Questions about a nanobody on a response regulator receiver domain, asked one replacement at a time

Target, a response regulator receiver domain from Tepidiphilus: MAKKVLVVDGDENIVIALDFLLRRAGYEVAVARDGEEALSLTDSFAPDLILLETVLPKMDGFELCRRLRQDPRHAGRKILFLTARGREIDRAKGLALGADGYLTKPFSTRELLEHMERLLAPGAA
Binder, a nanobody, as it stands at the start: QVQLVESGGGSVQAGGSLRLSCAASGVTSSLVRLGWFRQAPGKQREFVAAISLIDGSTYYADSVKGRFTITRDNAKNTMYLQMDSLKPEDTAVYYCNAKILNEFGLAEDYWGQGTQVTVSS

Predicted structure:
């Protein structure tokens, strides 16, 4: 079965590019452009992986990560930050809030897909 | 082998206190987060508290904020959960959790076997 990926980013150009890339890679994709939409879609779409920008309308990505980790229905979903915030303090914050990885823009297509494959691989494999 | 061992569980009356411990061993890479989760019978496992090993920041579920305190002892690689003003709703198996970076910089979750906490009215 195809893995489900929720892309959370307020930048329309990034969302269009990721949607195209990920569908070509065989993922089922949903898109949220703000943190409130992302919470709603996490419930209805039930993603295996969330690609999450930190700077978002209505609710920033750090707060969204914190909320997802506190909700038992969603606490186990994989979260990979994809963000222009490349400072080590920002990476440390994302990981401390419970993210599974942190990838700074700009990133290569290969780098993103390799991170996603590792996050979605069976834990015992 | 990473191992997480919980201790300190038991039975107490409502309003009482317990202190849980989690000892982490076999950690050979970056340990970035230690935390506590709990699971009551028939319920999903839920977040309780966490501490960042990067900057020492602490995080709590709203249901325990102000009653529970997470701390750690760097020298022993041990964390503690002080649970005060306990309520029957706190009855659950409590699990220690660690997030440890793998060789690819991604965080993996490790879990203890759990310790029972029972709070009677």
């Amino acid at each position: 079965m195809a893995k489900k990926v929720l892309v959370v980013d307020g930048d329309e150009n990034i969302v269009i590019a990721l949607d195209f890339l990920l569908r070509r890679a065989g993922y089922e994709v949903a898109v949220a452009r703000d943190g409130e939409e992302a919470l709603s879609l996490t419930d209805s779409f039930a993603p295996d992986l969330i690609l999450l920008e930190t700077v978002l309308p209505k609710m920033d990505g750090f707060e969204l990560c914190r909320r997802l980790r506190q909700d038992p229905r969603h606490a186990g979903r994989k979260i990979l930050f994809l963000t222009a915030r490349g400072r080590e303090i920002d990476r440390a914050k994302g990981l401390a809030l419970g993210a599974d990885g942190y990838l700074t823009k700009p990133f290569s297509t290969r780098e993103l897909l390799e991170h996603m494959e590792r996050l979605l691989a069976p834990g015992a494999a | 082998q990473v191992q997480l061992v919980e201790s300190g569980g038991g039975s107490v009356q409502a309003g009482g206190s317990l202190r849980l411990s989690c000892a982490a061993s076999g950690v050979t890479s970056s340990l970035v987060r230690l935390g506590w989760f709990r699971q009551a019978p028939g319920k999903q496992r839920e977040f309780v508290a966490a501490i960042s090993l990067i900057d020492g920041s602490t995080y709590y579920a709203d249901s325990v904020k102000g009653r529970f305190t997470i701390t750690r002892d760097n020298a022993k690689n041990t964390m503690y959960l002080q649970m005060d003003s306990l309520k029957p709703e706190d009855t659950a198996v409590y699990y220690c959790n660690a997030k440890i970076l793998n060789e690819f910089g991604l965080a993996e979750d490790y879990w203890g076997q759990g310790t029972q906490v029972t709070v009677s009215s």

Both chains are numbered sequentially from their first residue, so the nanobody positions do not follow an antibody numbering scheme. Receiver domains of this family are signalling modules found widely in bacteria.

Where does the nanobody sit? It covers a face of the target built from the helix running through I89, A92, A96 and L97, the loop and strand that follow it (G98 to Y102), and part of the last helix (H115, R118, L119). R66, R69 and Q70, on a neighbouring helix, line one edge. The surface is mixed: small nonpolar residues in the middle, several positive side chains around them, and exposed backbone at G98, A99 and D100.

How does the starting nanobody use that face? In CDR1, the side chain of R33 hydrogen-bonds to the backbone of target A96. In CDR2, I54 rests against A92, and Y59 against A96 and L97. In CDR3, K99 forms a salt bridge with target D100, L106 lies against H115, R118 and L119, and A107 pairs backbone to backbone with D100. Every structure and every binding outcome here comes from computation; nothing has been measured in a laboratory. Each design below changes the template, meaning the best design so far.

What's the effect of L106Y on binding to the target?

Prediction: Negative. The template is the starting nanobody, and it stays in place. L106 is a CDR3 residue whose nonpolar side chain covers H115, R118 and L119 on the target's last helix. Tyrosine is larger and carries a polar hydroxyl. The model does not settle on a reliable placement for this variant, so there are no new contacts to compare, and the reason for the loss stays open.

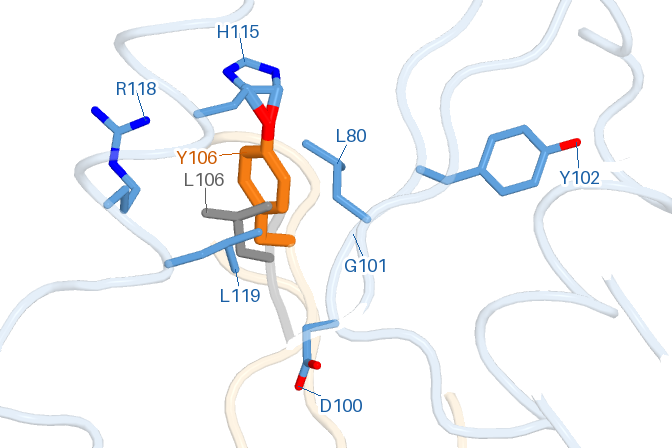
Close-up of L106Y, old side chain gray and new one orange, with target residues L80, D100, G101, Y102, H115, R118 and L119 in blue. Each close-up shows one of several predicted models, with close polar atoms joined by dashes; the discussion ignores those that don't recur across predictions.

Is the Y59M variant predicted to be the better binder here?

Prediction: Yes, predicted better, and Y59M becomes the template. Y59 sits in CDR2, with its ring against target A96 and L97. M59 instead lies along R66, R69 and Q70, on the neighbouring helix. A likely reason is that methionine's flexible, nonpolar chain can follow the long side chains there more easily than a rigid ring can.

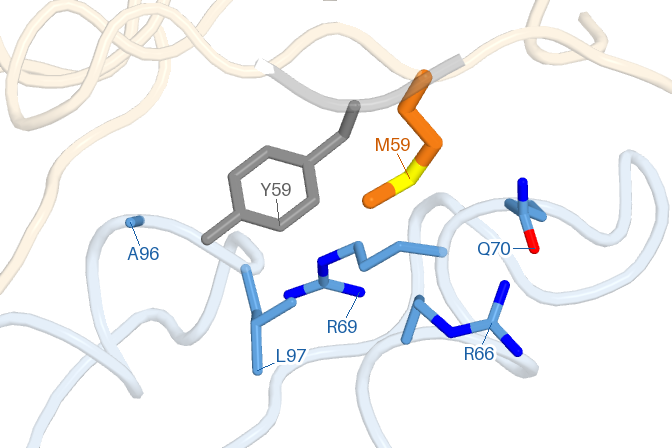
Close-up of Y59M, with target residues R66, R69, Q70, A96 and L97.

Would L106Y be a step backward for this binder, now that M59 is in place?

Prediction: Yes, binding worsens, and by a large margin. The template keeps L106, which still covers H115, R118 and L119 on the target. As before, the modelled tyrosine variant has no dependable position on the target. The contacts therefore cannot say why the loss is larger than it was on the starting nanobody.

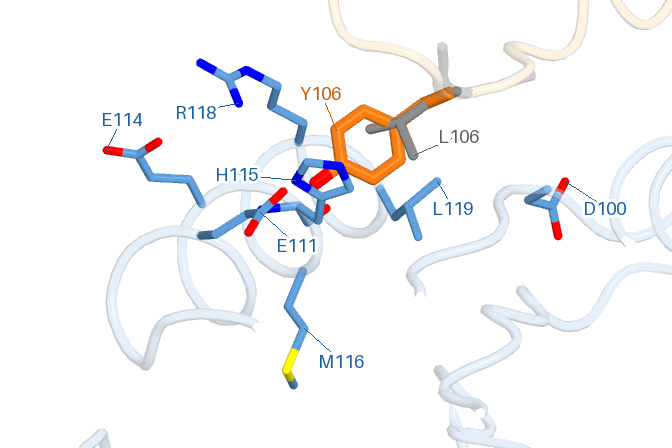
Close-up of L106Y, the variant laid onto the earlier design's pose, with target residues D100, E111, E114, H115, M116, R118 and L119.

Does the S52T variant represent an improvement in binding to the target?

Prediction: No, a regression, and a large one. The template is unchanged. S52 is a small CDR2 residue that touches target A96. Threonine keeps the hydroxyl and adds a methyl group. No trustworthy arrangement emerges for the variant, so its contacts are unknown; one possible reading is that the extra bulk is poorly tolerated so close to A96.

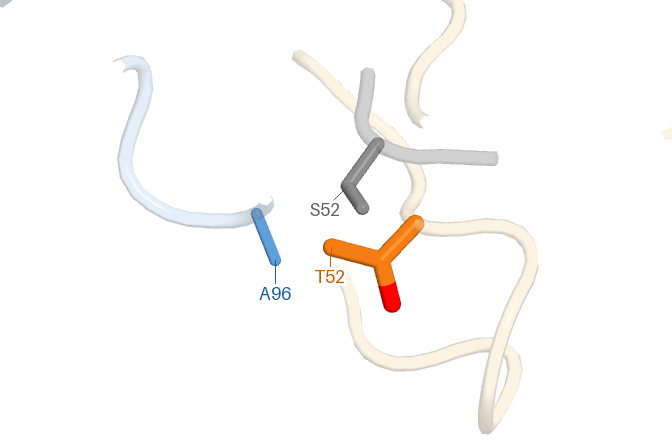
Close-up of S52T, with target residue A96.

What's the effect of D109N on binding to the target?

Prediction: Negative, strongly so, and the template stands. D109, near the end of CDR3, has its negative charge close to that of target D100. Asparagine is nearly the same size but neutral, so the replacement removes a repulsion and might be expected to help. The computed outcome goes the other way. The variant has no reliable modelled placement, and the known contacts do not explain the result.

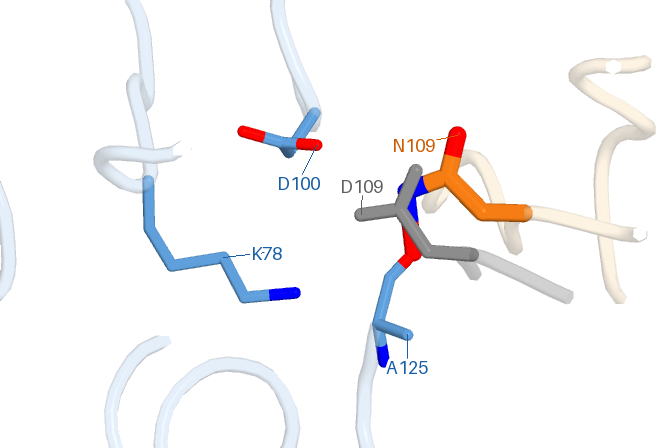
Close-up of D109N, with target residues K78, D100 and A125.

Is the L106T variant predicted to be the better binder here?

Prediction: No, predicted far worse, and the template keeps its leucine. L106 gives the target's H115, R118 and L119 a nonpolar surface to rest against. Threonine is shorter and more polar, so it probably covers less of that patch. This is only an inference, since the model gives no firm position for the variant.

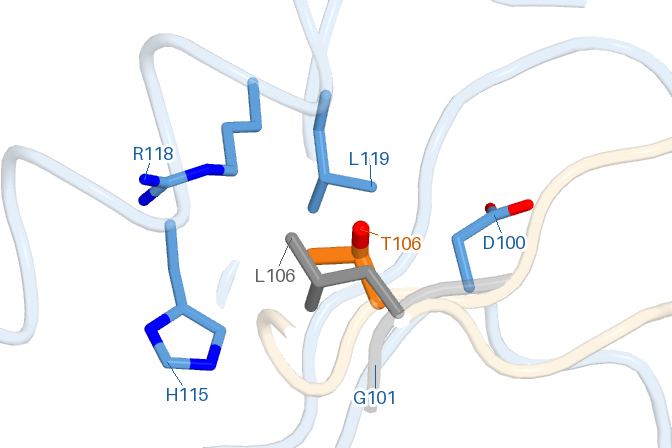
Close-up of L106T, with target residues D100, G101, H115, R118 and L119.

Would K99R be a step backward for this binder?

Prediction: No, a step forward, and the template now carries R99 alongside M59. K99, at the start of CDR3, forms a salt bridge with target D100 and lies against G98, but its charge is also close to that of R69. The side chain of R99 hydrogen-bonds instead to the backbone of L95, G98 and A99. Arginine's head group can make several hydrogen bonds at once, which probably suits this stretch of exposed backbone.

The rest of the interface shifts too. V32 gains contact with A92 and A96, and the backbone of T58 gains a hydrogen bond to R66. In exchange, R33 loses its contact with G98, F47 with Q70, and F104 with R118.

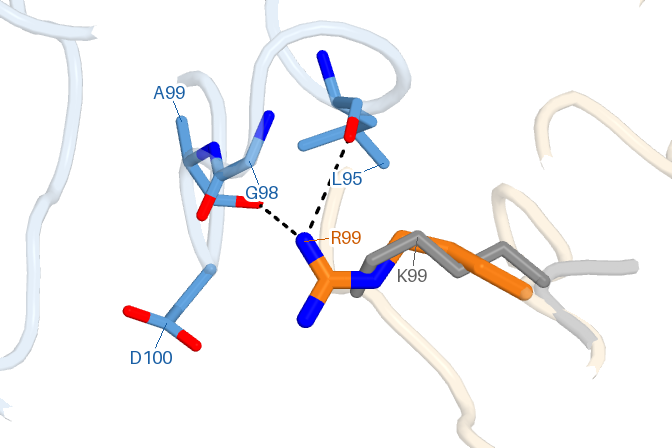
Close-up of K99R, the old binder laid onto the new pose, with target residues L95, G98, A99 and D100.

Does the L106Y variant represent an improvement in binding to the target, this time beside R99?

Prediction: No; binding is neither better nor worse, and the template is kept. Here the modelled tyrosine does have a position. Y106 still covers H115 and R118 on the target but no longer reaches L119. Elsewhere, the backbone hydrogen bond from F104 to H115 disappears, as does the contact between A107 and D100. Tyrosine's large, partly nonpolar ring may make up for some of this, though the contacts alone do not show how the balance comes out even.

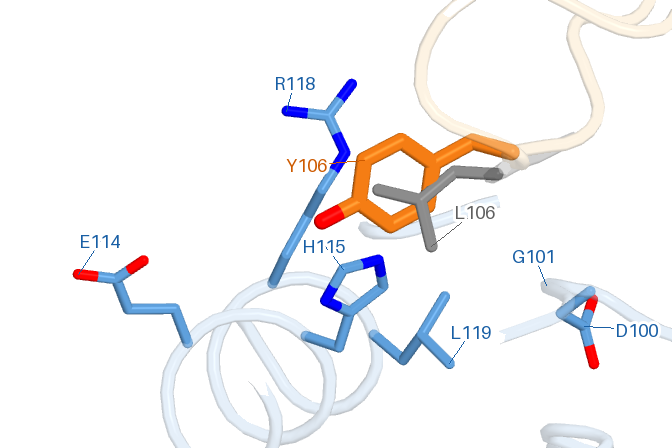
Close-up of L106Y, with target residues D100, G101, E114, H115, R118 and L119.

What's the effect of L101W on binding to the target?

Prediction: Negative, by a wide margin, so the template does not change. L101 is a CDR3 residue resting on target R91, A92 and L95. W101 touches E88, R91 and L95 and loses A92, while the backbone hydrogen bond from T58 to R66 also goes. Tryptophan is much bulkier than leucine, and the likely problem is that this spot has little room for it.

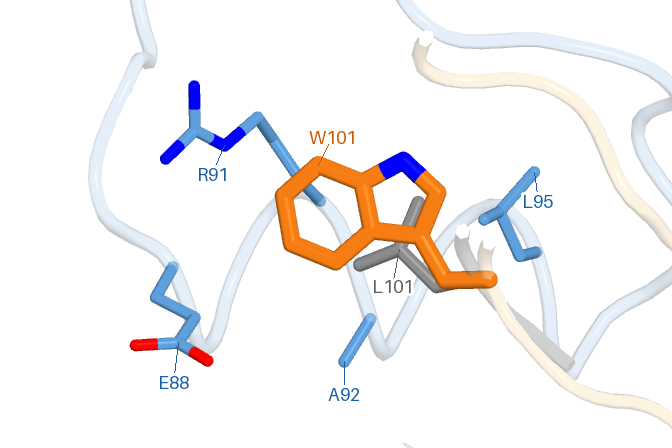
Close-up of L101W, with target residues E88, R91, A92 and L95.

Is the L101A variant predicted to be the better binder here?

Prediction: Yes, predicted better, and the template now carries M59, R99 and A101. The replacement gives up most of leucine's contact: A101 makes only a faint touch on target L95 and leaves R91 and A92 alone. Meanwhile R99 gains a contact with G98. A reasonable inference is that a smaller residue at 101 lets the neighbouring parts of the loop sit more comfortably, which would outweigh the lost contact.

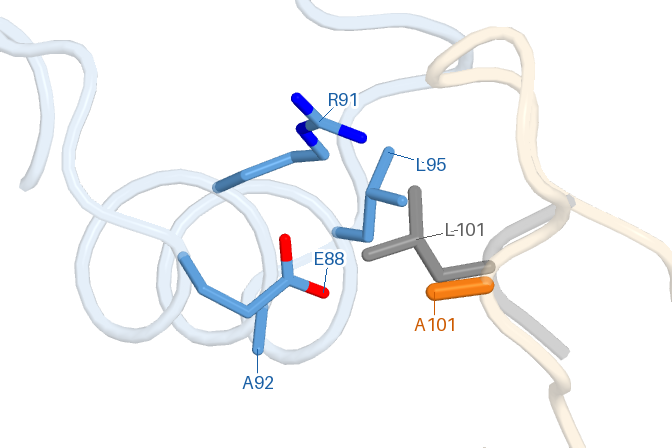
Close-up of L101A, with target residues E88, R91, A92 and L95.

Would G105R be a step backward for this binder?

Prediction: Yes, binding worsens, and the template keeps its glycine. G105, in CDR3, has no side chain and pairs backbone to backbone with target Y102. R105 keeps that pairing and adds a salt bridge with E111, but it also lies against R91 with its positive charge close to another. That repulsion may be part of the cost, which the new salt bridge evidently does not repay in the prediction.

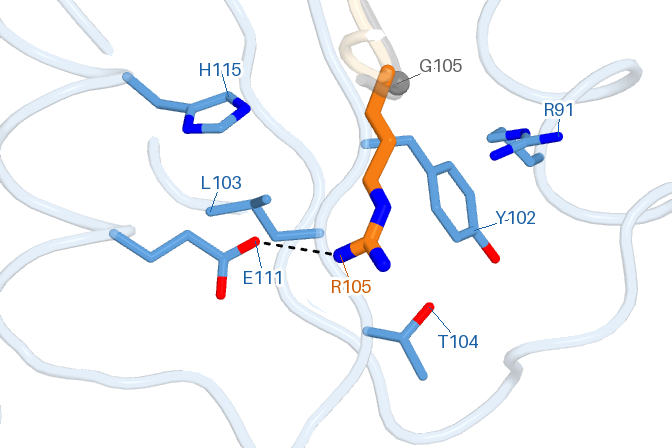
Close-up of G105R, with target residues R91, Y102, L103, T104, E111 and H115.

Does the L106Y variant represent an improvement in binding to the target once A101 is present?

Prediction: No; it comes out level with the template, which stays as it is. Y106 covers the same three target residues as leucine, H115, R118 and L119, and adds a hydrogen bond to H115. The backbone hydrogen bond from F104 to H115 is lost at the same time. One polar contact gained and one lost may roughly cancel, in keeping with the even result.

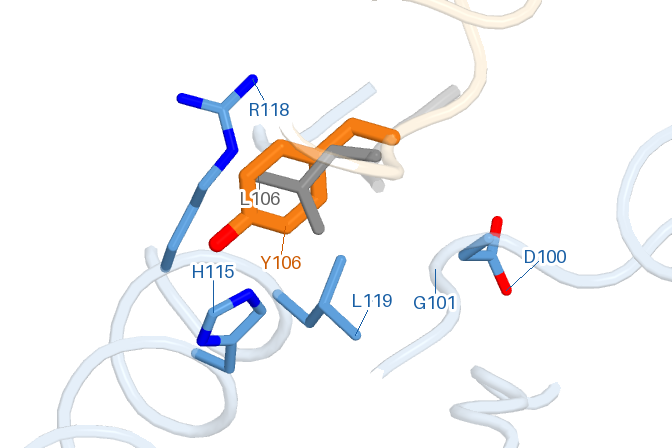
Close-up of L106Y, with target residues D100, G101, H115, R118 and L119.

What's the effect of S52V on binding to the target?

Prediction: Negative, and the template holds. In it, S52 only grazes target A96. V52 is larger and nonpolar and makes fuller contact with A96, while the side chain of R33 gains a hydrogen bond to the backbone of the same residue. Against that, T58 loses its backbone hydrogen bond to R66, and M59 loses contact with R66 and L97. The added bulk probably disturbs the rest of CDR2, costing more than it brings.

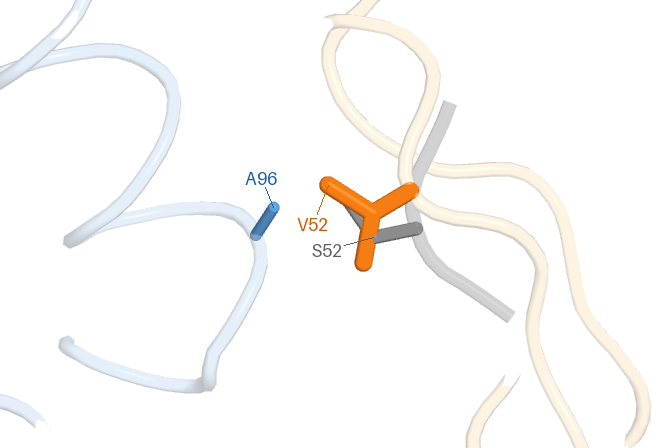
Close-up of S52V, with target residue A96.

Is the R99L variant predicted to be the better binder here?

Prediction: No, predicted far worse, and R99 stays in the template. The arginine side chain hydrogen-bonds to the backbone of target L95, G98 and A99 and lies against G98. Leucine is nonpolar and cannot make those hydrogen bonds, which is the likely reason for the loss. The model finds no dependable placement for the variant, so any contacts it might make instead are unknown.

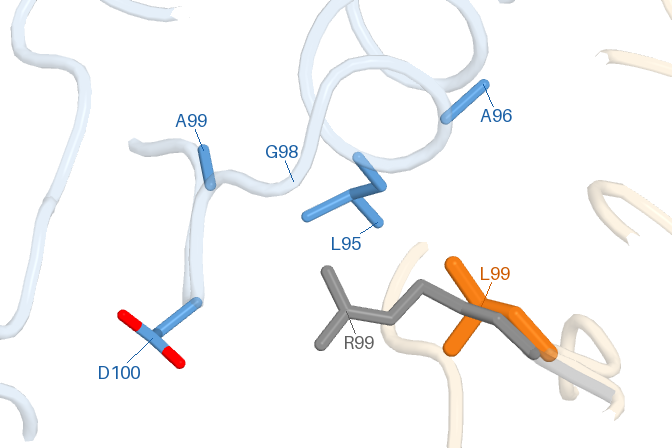
Close-up of R99L, the variant laid onto the earlier design's pose, with target residues L95, A96, G98, A99 and D100.

Would F104L be a step backward for this binder?

Prediction: No, more like standing still, so the template is not replaced. F104, in CDR3, is held to target H115 by a hydrogen bond from its own backbone. L104 keeps that bond. Since the listed contact does not involve the side chain, exchanging an aromatic ring for a smaller nonpolar group plausibly changes little.

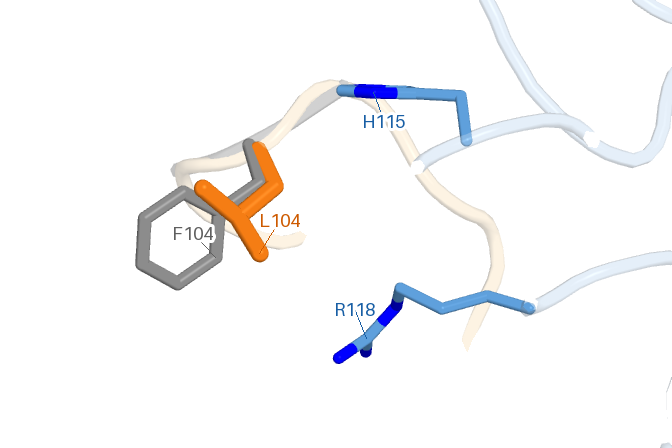
Close-up of F104L, with target residues H115 and R118.

Does the F104I variant represent an improvement in binding to the target?

Prediction: No; binding is neither better nor worse, and the template remains. I104 keeps the backbone hydrogen bond to H115 and adds a contact with R118. On the far side of the interface, the backbone of Y60 loses its hydrogen bond to Q70. The gain and the loss may offset each other.

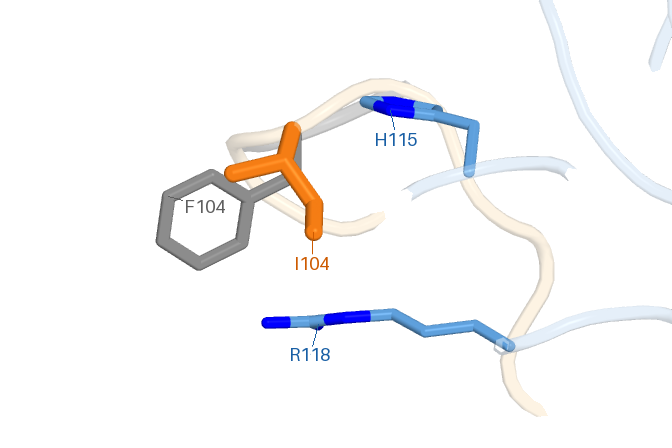
Close-up of F104I, with target residues H115 and R118.

Which design is best overall? It is the one carrying Y59M, K99R and L101A together, predicted to bind far better than the starting nanobody, with a confidently modelled interface. Whether it binds in reality is unknown.
Best design: QVQLVESGGGSVQAGGSLRLSCAASGVTSSLVRLGWFRQAPGKQREFVAAISLIDGSTMYADSVKGRFTITRDNAKNTMYLQMDSLKPEDTAVYYCNARIANEFGLAEDYWGQGTQVTVSS

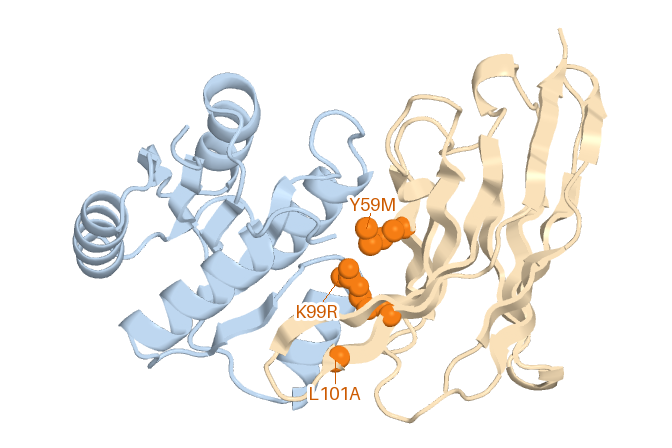
The whole final complex, target pale blue and binder pale orange, with the side chains that differ from the start shown as orange spheres.

What does this target want from a binder? The predictions favor an arginine at binder position 99, where its side chain can hydrogen-bond to the exposed backbone of L95, G98 and A99. Lysine there is predicted weaker, and leucine much weaker. At 101, close to target L95, they favor a small residue: alanine is predicted better than leucine, and tryptophan far worse. At 59, a flexible nonpolar methionine is favored over tyrosine, and in the final model it touches R66 and L97.

Position 106 needs a side chain that covers H115, R118 and L119. Leucine is the safest choice and threonine a poor one. Tyrosine depends on its surroundings: it is predicted to lose before R99 is present and to draw level afterwards, for reasons the contacts do not settle. At 104, phenylalanine, leucine and isoleucine are predicted about equal, so the backbone bond to H115 seems to matter more than the particular nonpolar side chain.

What should be avoided? The predictions speak against adding bulk at S52, beside A96, where both threonine and valine lose. They also speak against a long positive side chain at G105, near target R91. D109 is best left alone, even though removing its charge looks sensible on paper. Elsewhere, the final model relies on V32 and I54 against the nonpolar patch around A92, and on backbone pairing from G105 to Y102 and from A107 to D100. Those features were not all tested directly, so keeping them is a cautious choice rather than a demonstrated need.